Variants of an antibody Fv against a Pseudomonadota toxin

The target is a toxin from Pseudomonadota, or possibly one domain of it: MPRFEFTAKAVEDLREIGRYTKQAWGIAQARRYREELELALRKLSLSPRVGLERDEIAPEVRSFTVASHIAFYLPRKDGITVLRLLHPNMDVERAFDLRTEKSQERA

The starting antibody Fv, numbered sequentially along each chain, is: VH: QVQLVQSGAEVKKPGASVKVSCKASGYTFTSYVIHWVRQAPGQGLEWVGWIIPNNGRTFYAQKFRGRVTMTRDTSISTAYMELSRLRSDDTAVYYCAREDIYFPPLALDYWGRGTLVTVSS VL: QAVLTQPPSVSGAPGQRVTISCTGSSSIDLAFVLVHWYQQLPGTAPKLLIYGNDKRPSGVPDRFSGSKSGTSASLAITGLQAEDEADYYCQSLDNINNVTVFGGGTQLTVL

Computed backbone of the complex, before any changes:
């Protein structure tokens, strides 16, 4: 069976999603959103190469929208490793500290 | 009460620019993304882009890149959309609508009444 | 280019049930993303009707329902009433570019 696993940061993203959706919709609807998100991730693990290549973040990283979040992940032989689950409006460079590294090089 | 109050109708000639405003009230302006959506007469909804009022970040539909500029003034809770090099097929009602910046489902929960922009010679 | 396809029109008699479909093109797989629905009464702005596939905002009657199966989403209206005569739009996100995409709209006529 294709599998998906979460990094520590992705687990933290899931917890934040849970808090925000519970606040916005109540616990019953937050659980349904979590199920939609997990179902979409499970489907993504079956076809891991459908995502957009994001080599500017790191080699082999891909992104793909699932439910209402962007999954940043690594394809694996038997599924995916989810690195982050970010809101579509978030600044990717800030979320991955890309700006900070480039700024340090210039300074 | 959440309200998005838009500026009045505009009549423009081809080649001109138009700037439409959207004043928000009844909520924290910087907690929501402002989308712009247009509708030509008798046609469906067409997404133009969004602006995040908190930091001014924008994202435009490919069709409008190079002709649209979205700005905001957080001191008066107002978003703006400016469209340049107008053509007759830019005639449409231009709506602003809001989306919660952090909470799914990323739906457009409140809409302005729209601003009719007419482009004719 | 992402497209959401809806039938151009549907009709029904008062009291009947109608459904409006929404399907994605090559760059939108609705199995992955949430679908929202908007009602536009004649001469008015769109209004959020259904969000997150099947959730109703406060004030929307329960005779409006949304569902999603595989790559297709559906809006159902039961107990059809004259005031339901409007245009209905589905909306979602492109899976790759996160561009907001509206369906072409469906004109509902109450006979």
């Amino acid at each position: 069976m294709p599998r998906f696993e979460f990094t520590a940061k992705a687990v933290e993203d899931l917890r934040e999603i849970g808090r925000y959706t519970k606040q916005a919709w109540g616990i019953a609807q937050a659980r349904r959103y979590r199920e939609e998100l997990e179902l979409a991730l499970r489907k993504l693990s079956l076809s891991p190469r459908v995502g957009l290549e994001r080599d500017e973040i790191a080699p082999e990283v891909r992104s793909f929208t699932v439910a209402s979040h962007i999954a940043f992940y690594l394809p694996r032989k038997d599924g995916i490793t989810v690195l982050r689950l970010l809101h579509p409006n978030m600044d990717v460079e800030r979320a991955f500290d890309l700006r900070t590294e480039k700024s340090q090089e210039r300074a | 009460q959440v309200q998005l109050v838009q500026s009045g109708a505009e009549v423009k000639k081809p080649g001109a620019s138009v700037k439409v405003s959207c004043k928000a009230s009844g909520y924290t302006f910087t907690s929501y993304v402002i989308h712009w959506v247009r509708q030509a007469p008798g046609q469906g909804l067409e997404w133009v882009g969004w602006i995040i009022p908190n930091n001014g970040r924008t994202f435009y539909a490919q069709k409008f890149r190079g002709r649209v500029t979205m700005t905001r003034d957080t001191s008066i809770s107002t978003a703006y959309m400016e469209l340049s090099r107008l053509r007759s097929d830019d005639t449409a009602v231009y709506y602003c609508a809001r989306e919660d910046i952090y909470f799914p489902p990323l739906a457009l929960d409140y809409w302005g009444r729209g601003t009719l922009v007419t482009v004719s010679s | 280019q992402a497209v959401l396809t809806q039938p151009p029109s549907v009709s029904g008699a008062p009291g009947q049930r109608v459904t409006i479909s929404c399907t994605g093109s090559s760059s939108i797989d609705l199995a992955f993303v949430l679908v929202h629905w908007y009602q536009q009464l004649p001469g008015t702005a769109p209004k959020l009707l259904i969000y997150g596939n099947d959730k109703r905002p406060s004030g929307v009657p329960d005779r409006f329902s949304g569902s999603k199966s595989g790559t297709s989403a559906s809006l159902a209206i039961t107990g059809l009433q004259a005031e339901d005569e409007a245009d209905y739009y589905c909306q979602s996100l492109d899976n790759i570019n996160n561009v907001t995409v509206f369906g072409g709209g469906t004109q509902l006529t109450v006979l």

All structures and outcomes here come from comparing computed models, and none is measured.

In the first trial, light-chain Leu34Asp is predicted to impair binding. The leucine rests against target Tyr33 and Ala67 and shares a backbone hydrogen bond with Ala67. The variant cannot be placed reliably on the target, but a charged carboxylate plausibly suits this nonpolar patch poorly. The starting design remains the running best.

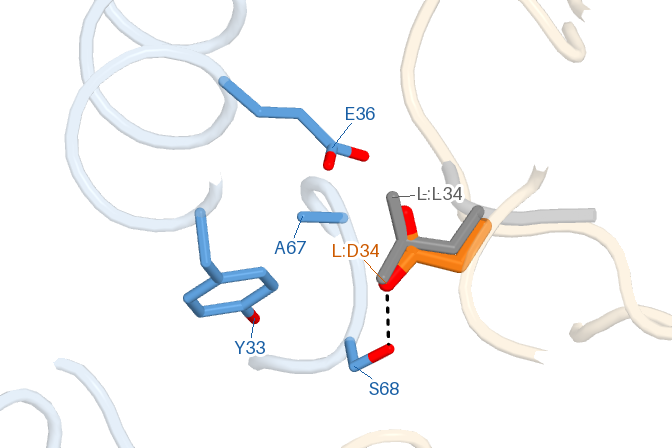
Light-chain Leu34Asp is shown with the old side chain gray, the new one orange, and target Tyr33, Glu36, Ala67 and Ser68 blue. Throughout, dashed lines are the polar contacts of just the one model drawn; the text goes by what most predictions agree on, which may be fewer bonds.

Light-chain Phe32Val with Asn98Phe is expected to weaken binding greatly. Phe32 lies against target Ala40, Lys43, Leu44 and Phe64, while Asn98 hydrogen-bonds to target Thr65 and touches Ile70. No dependable arrangement emerges for the variant. Valine may underfill the first site, and phenylalanine cannot supply the side-chain hydrogen bond at the second, but their effects cannot be separated.

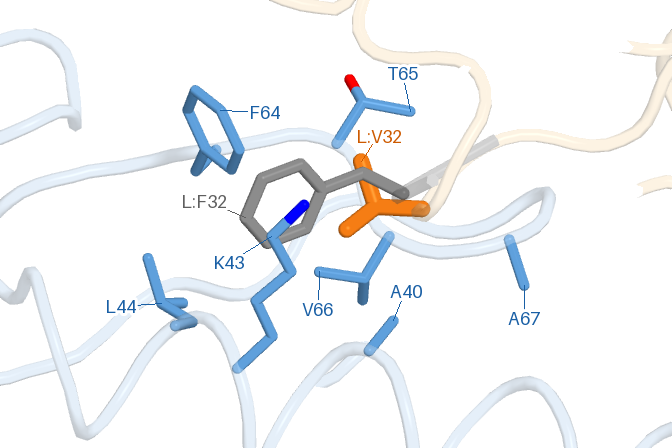
Light-chain Phe32Val is overlaid on the earlier pose beside target Ala40, Lys43, Leu44 and Phe64.

If the binder undergoes heavy-chain Pro104Phe and light-chain Leu34Asn, its complex is predicted to form far less readily. Pro104 nestles among target Thr21, Trp25, Tyr33 and His69, and Leu34 also meets target Tyr33. The new contacts are uncertain, though a bulky ring and a polar amide could each disturb the packing around that tyrosine.

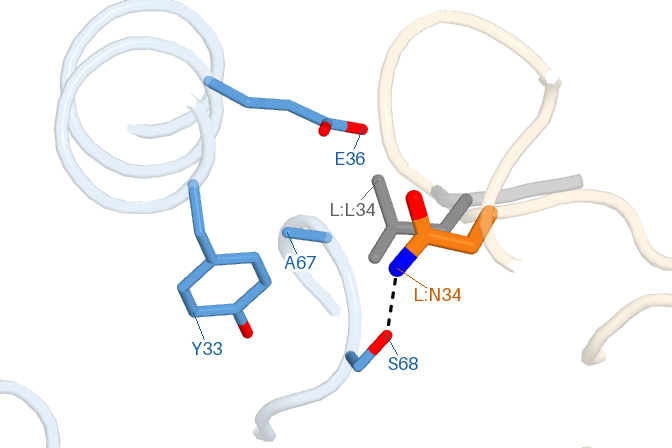
Light-chain Leu34Asn appears with target Tyr33, Glu36, Ala67 and Ser68.

If heavy-chain Pro104Ala and light-chain Phe32Asn and Asn98Glu are introduced, modelled binding weakens sharply. Again the complex has no trustworthy geometry. The changes remove two rings that fit against the target and put a charge where an amide bonded to target Thr65, and any of these could contribute.

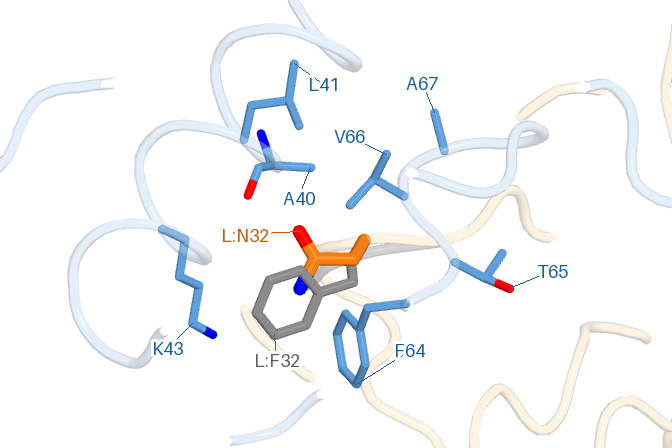
Light-chain Phe32Asn is overlaid on the earlier pose near target Ala40, Lys43, Phe64 and Ala67.

As a result of light-chain Lys55Gln, predicted affinity is gained. The lysine, in CDR-L2, leans on target Trp25 and Gln29. Glutamine instead hydrogen-bonds to Gln29 and lies along both it and target Arg32. The benefit may come from the new bond and from removing a positive charge near an arginine. This variant becomes the running best.

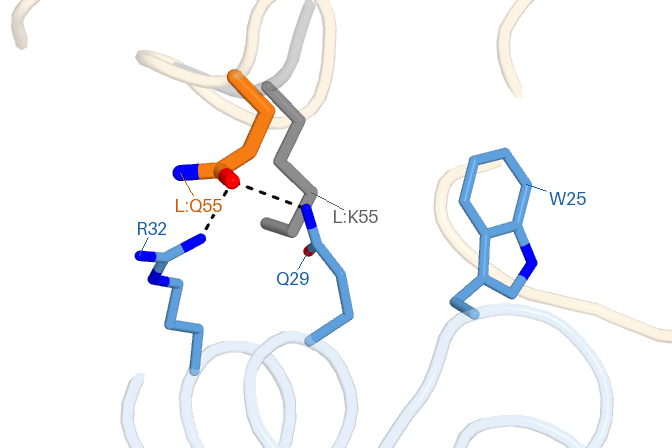
Light-chain Lys55Gln is drawn with target Trp25, Gln29 and Arg32.

Light-chain Gln55Phe with Asn98Gly is predicted to improve binding. Phe55 gives up the hydrogen bond but still covers target Gln29 and Arg32. Gly98 leaves target Ile70 and bonds to Thr65 through its backbone. Neighbouring CDR-L3 contacts shift too: light-chain Asp94 gains a backbone bond to target Thr65, while light-chain Asn95 loses one of its bonds there. Glycine may let the loop resettle, though neither change is tested alone. Both are carried forward.

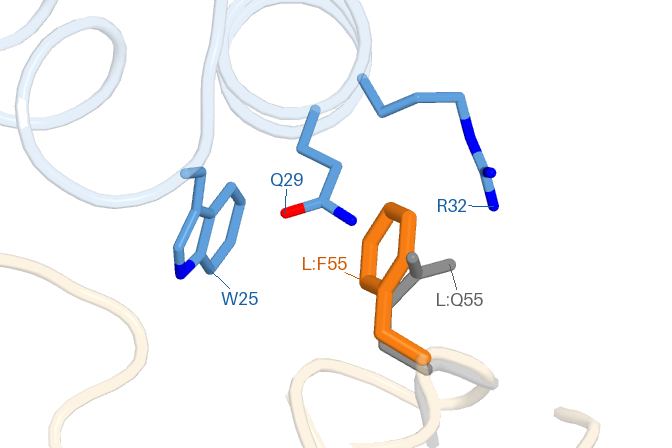
Light-chain Gln55Phe is shown beside target Trp25, Gln29 and Arg32.

Heavy-chain Pro105Leu with Leu106Gln is expected to weaken binding. In CDR-H3, residue 105 moves from target Trp25 to Tyr33 and keeps its backbone bond to Ser68. Leu106 fits against target Ser68, His87 and Pro88, which glutamine only grazes, and heavy-chain Glu99 loses its bond to target Asn89. Looser packing and an altered loop shape are both plausible causes.

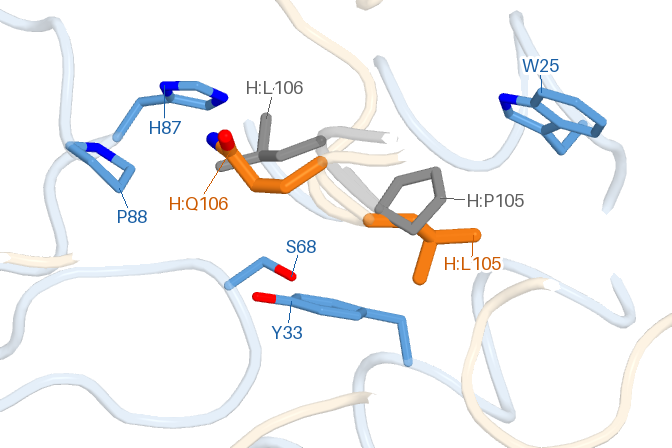
Heavy-chain Pro105Leu and Leu106Gln appear with target Trp25, Tyr33, Ser68, His87 and Pro88.

If the binder undergoes heavy-chain Glu99Gln and Tyr102Asn, its complex is predicted to form more readily. Residue 99 still hydrogen-bonds to target Asn89, and residue 102 still touches target Tyr20. Some contacts disappear elsewhere, including a bond from heavy-chain Trp50 to target Asn89, so the contacts do not explain the gain. Both changes join the running best.

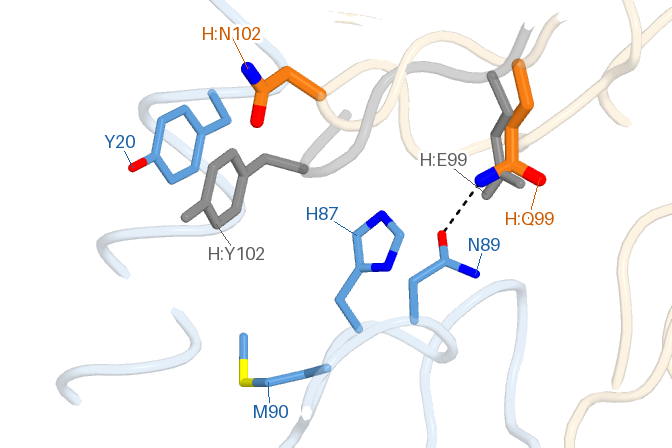
Heavy-chain Glu99Gln and Tyr102Asn are drawn with target Tyr20, His87, Asn89 and Met90.

If heavy-chain Ile101Thr and Pro104Tyr are introduced, computed binding weakens. Ile101 makes a backbone hydrogen bond to target His87, which threonine scarcely reaches. Tyr104 keeps the proline's contacts with target Thr21 and Tyr33 and adds Trp25, but loses the backbone bond to Ser68. This suggests that added aromatic surface does not repay the loss of the loop's backbone anchors.

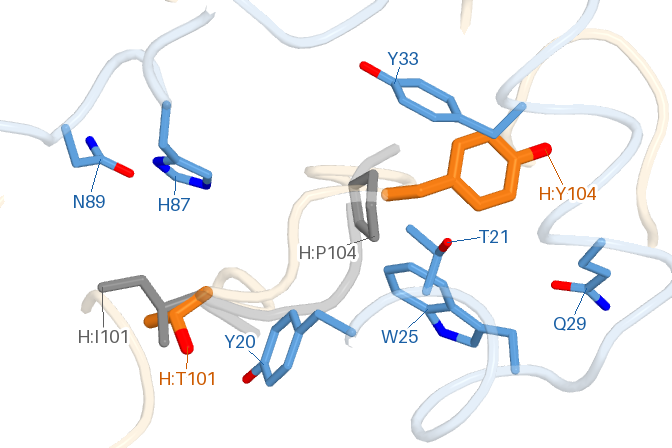
Heavy-chain Ile101Thr and Pro104Tyr are shown with target Thr21, Trp25, Tyr33 and His87.

As a result of heavy-chain Ile101Leu and light-chain Phe55Gln and Gly98Ser, predicted affinity rises. Leu101 keeps the backbone bond to target His87 and also reaches Asn89. Gln55 recovers its bond to target Gln29, and Ser98 bonds to target Thr65 while touching Ile70. Among other shifts, heavy-chain Asp100 gains a bond to target Trp25 as heavy-chain Pro105 leaves that ring. Better polar pairing may underlie the gain, which belongs to the set as a whole. All three changes are kept.

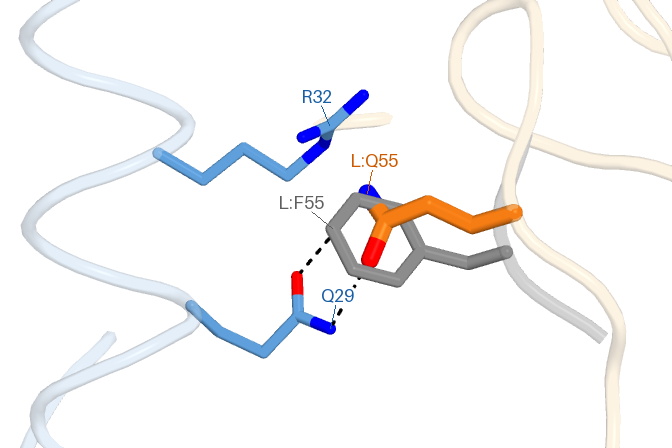
Light-chain Phe55Gln appears beside target Gln29 and Arg32.

Heavy-chain Trp50Leu and Arg57Asn with light-chain Asn95Tyr are predicted to impair binding severely. In the running best, Trp50 touches target Asn89 and Arg57 forms a salt bridge with target Asp91. Asn95 rests on target Phe64 and bonds to Thr65 through both backbone and side chain. The variant's placement is unresolved, but losing the ring, the charge or the amide could each be costly.

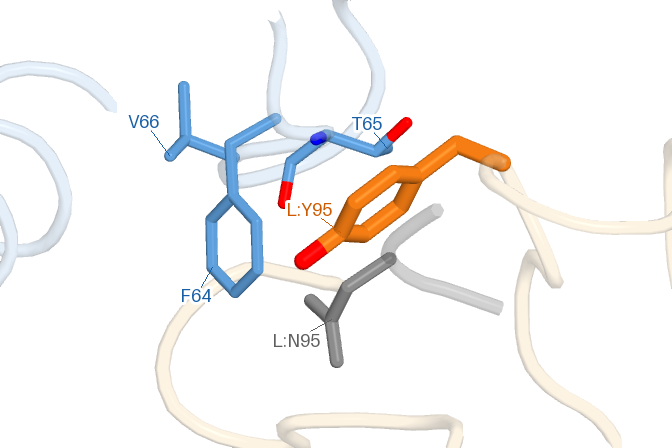
Light-chain Asn95Tyr is overlaid on the earlier pose beside target Phe64, Thr65 and Val66.

Light-chain Leu34Gly is expected to weaken binding greatly. Leucine fills the space between target Tyr33, Glu36 and Ala67, whereas glycine only brushes the last two. CDR-H3 contacts also rearrange, and heavy-chain Asp100 loses its bond to target Trp25. Together with the aspartate trial, this single change suggests that the site needs nonpolar bulk.

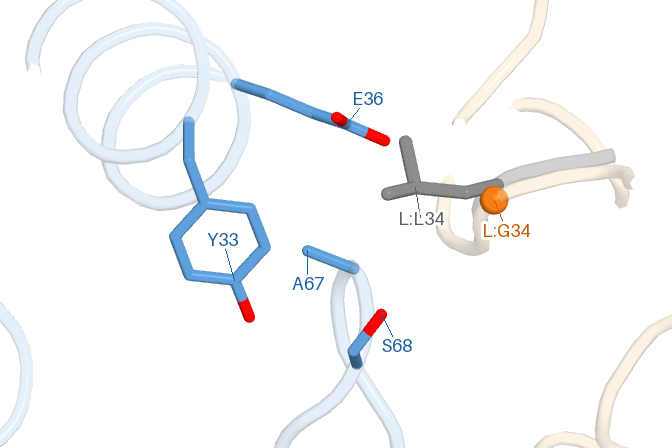
Light-chain Leu34Gly is drawn with target Tyr33, Glu36, Ala67 and Ser68.

If the binder undergoes heavy-chain Phe103Met and light-chain Leu93Arg, its complex is predicted to form far less readily. Phe103 lies on target Trp25 and Gln29, while methionine turns to Tyr20 and Ala24. Residue 93 trades target Thr65 for Pro88. The heavy chain also loses its salt bridge to target Asp91 and its hydrogen bond to target Trp25. Lost aromatic contact or a poorly accommodated arginine could be responsible.

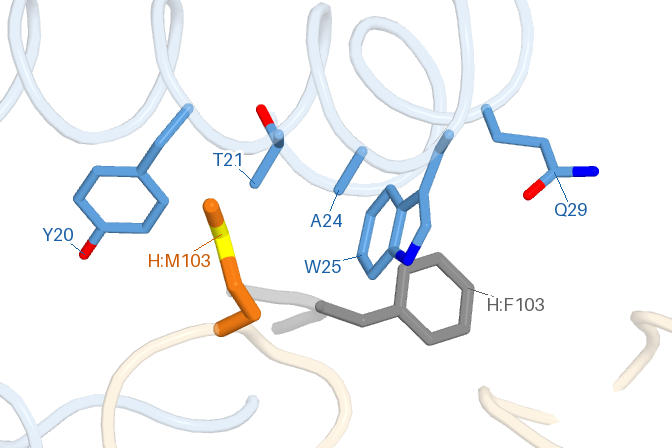
Heavy-chain Phe103Met is shown among target Tyr20, Ala24, Trp25 and Gln29.

If heavy-chain Leu106Lys and light-chain Asn53His are introduced, modelled binding weakens. Lysine keeps the leucine's contacts with target Ser68 and His87 but loses Pro88. His53 lies against and hydrogen-bonds to target Glu36, which asparagine hardly meets, while heavy-chain Asp100 loses its bond to target Trp25. As with glutamine earlier, a polar residue may suit position 106 poorly, though neither trial isolates it.

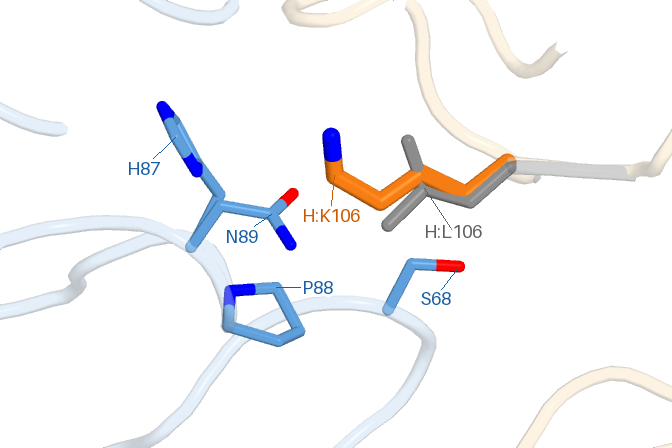
Heavy-chain Leu106Lys appears with target Ser68, His87, Pro88 and Asn89.

As a result of light-chain Tyr51Phe, predicted affinity is neither appreciably gained nor lost. This framework residue makes only glancing contact with target Gln29 in either form, so its hydroxyl seems to contribute little. The running best keeps the tyrosine.

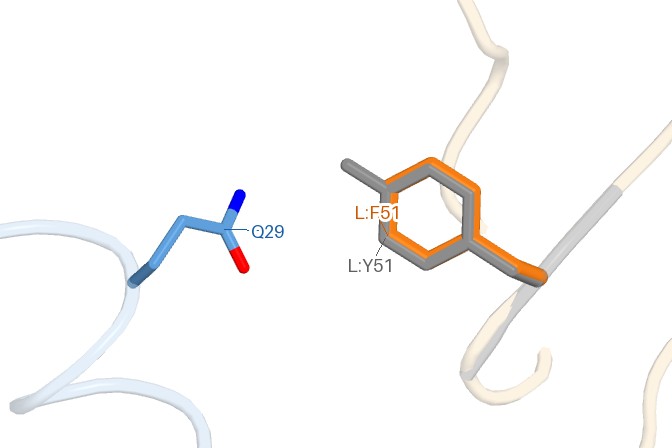
Light-chain Tyr51Phe is drawn beside target Gln29.

Light-chain Leu34Gly with Asn95Trp is predicted to impair binding severely. The changes remove the side chain that meets target Tyr33, Glu36 and Ala67 and the amide that bonds to target Thr65, and no reliable complex is obtained. Since Leu34Gly alone is already very damaging, little can be inferred about the tryptophan.

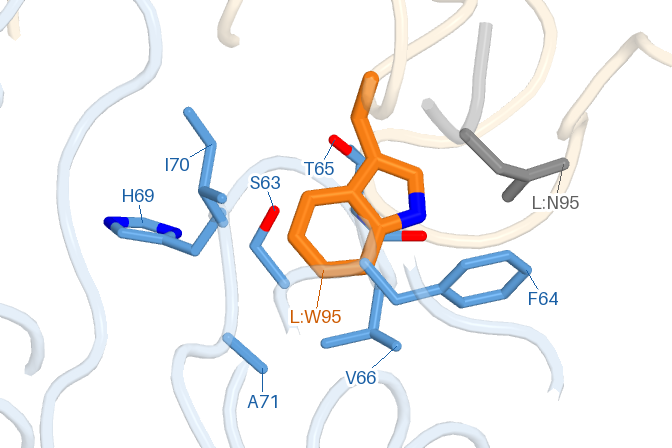
Light-chain Asn95Trp is overlaid on the earlier pose near target Phe64, Thr65, Val66 and Ile70.

Light-chain Phe32Ile with Asn95Gln is expected to weaken binding greatly. Ile32 keeps the backbone bond to target Ala67 and the contact with Lys43, but exchanges target Leu44 and Phe64 for Ala40 and Val66. Gln95 preserves the asparagine's hydrogen bonds to target Thr65. Lost aromatic packing is a plausible cause, although the longer amide might also strain its loop.

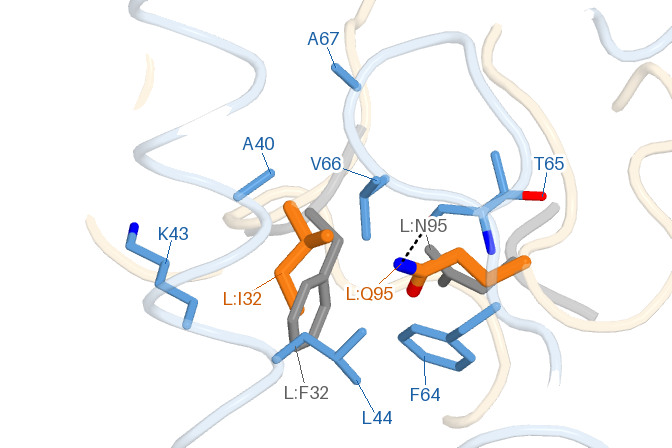
Light-chain Phe32Ile and Asn95Gln are shown with target Ala40, Lys43, Leu44, Phe64, Thr65 and Ala67.

The overall best is the design from the tenth trial, predicted to bind far better than the start and modelled with a confident interface. It carries heavy-chain Glu99Gln, Ile101Leu and Tyr102Asn, and light-chain Lys55Gln and Asn98Ser.

Its sequence is: VH: QVQLVQSGAEVKKPGASVKVSCKASGYTFTSYVIHWVRQAPGQGLEWVGWIIPNNGRTFYAQKFRGRVTMTRDTSISTAYMELSRLRSDDTAVYYCARQDLNFPPLALDYWGRGTLVTVSS VL: QAVLTQPPSVSGAPGQRVTISCTGSSSIDLAFVLVHWYQQLPGTAPKLLIYGNDQRPSGVPDRFSGSKSGTSASLAITGLQAEDEADYYCQSLDNINSVTVFGGGTQLTVL

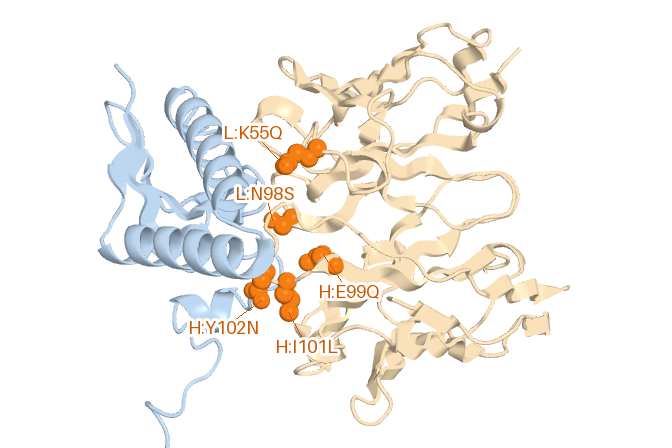
The whole final complex shows the target in pale blue and the binder in pale orange, with side chains that differ from the start as orange spheres.

Against this target, the predictions favor nonpolar packing supported by backbone hydrogen bonds. In the light chain, they favor an aromatic residue at 32 against target Leu44 and Phe64, and leucine at 34 against target Tyr33 and Ala67. Around target Thr65 they favor asparagine at 95 and a small residue such as serine at 98. An uncharged residue at 55, such as glutamine, suits target Gln29 and Arg32.

In the heavy chain, the favored design keeps prolines at 104 and 105, with backbone bonds to target Ser68, an aromatic ring at 103 against target Trp25, and leucine at 106 against target His87 and Pro88. Its Trp50, Gln99 and Leu101 gather around target Asn89, and its Arg57 pairs with target Asp91.

The clearest things to avoid are a negative charge or a missing side chain at light-chain 34, and lysine at light-chain 55, since single changes support these conclusions. Combined changes also argue, less directly, against smaller residues at light-chain 32, larger ones at light-chain 95 and 98, replacing the heavy-chain prolines at 104 and 105, and polar side chains at heavy-chain 106.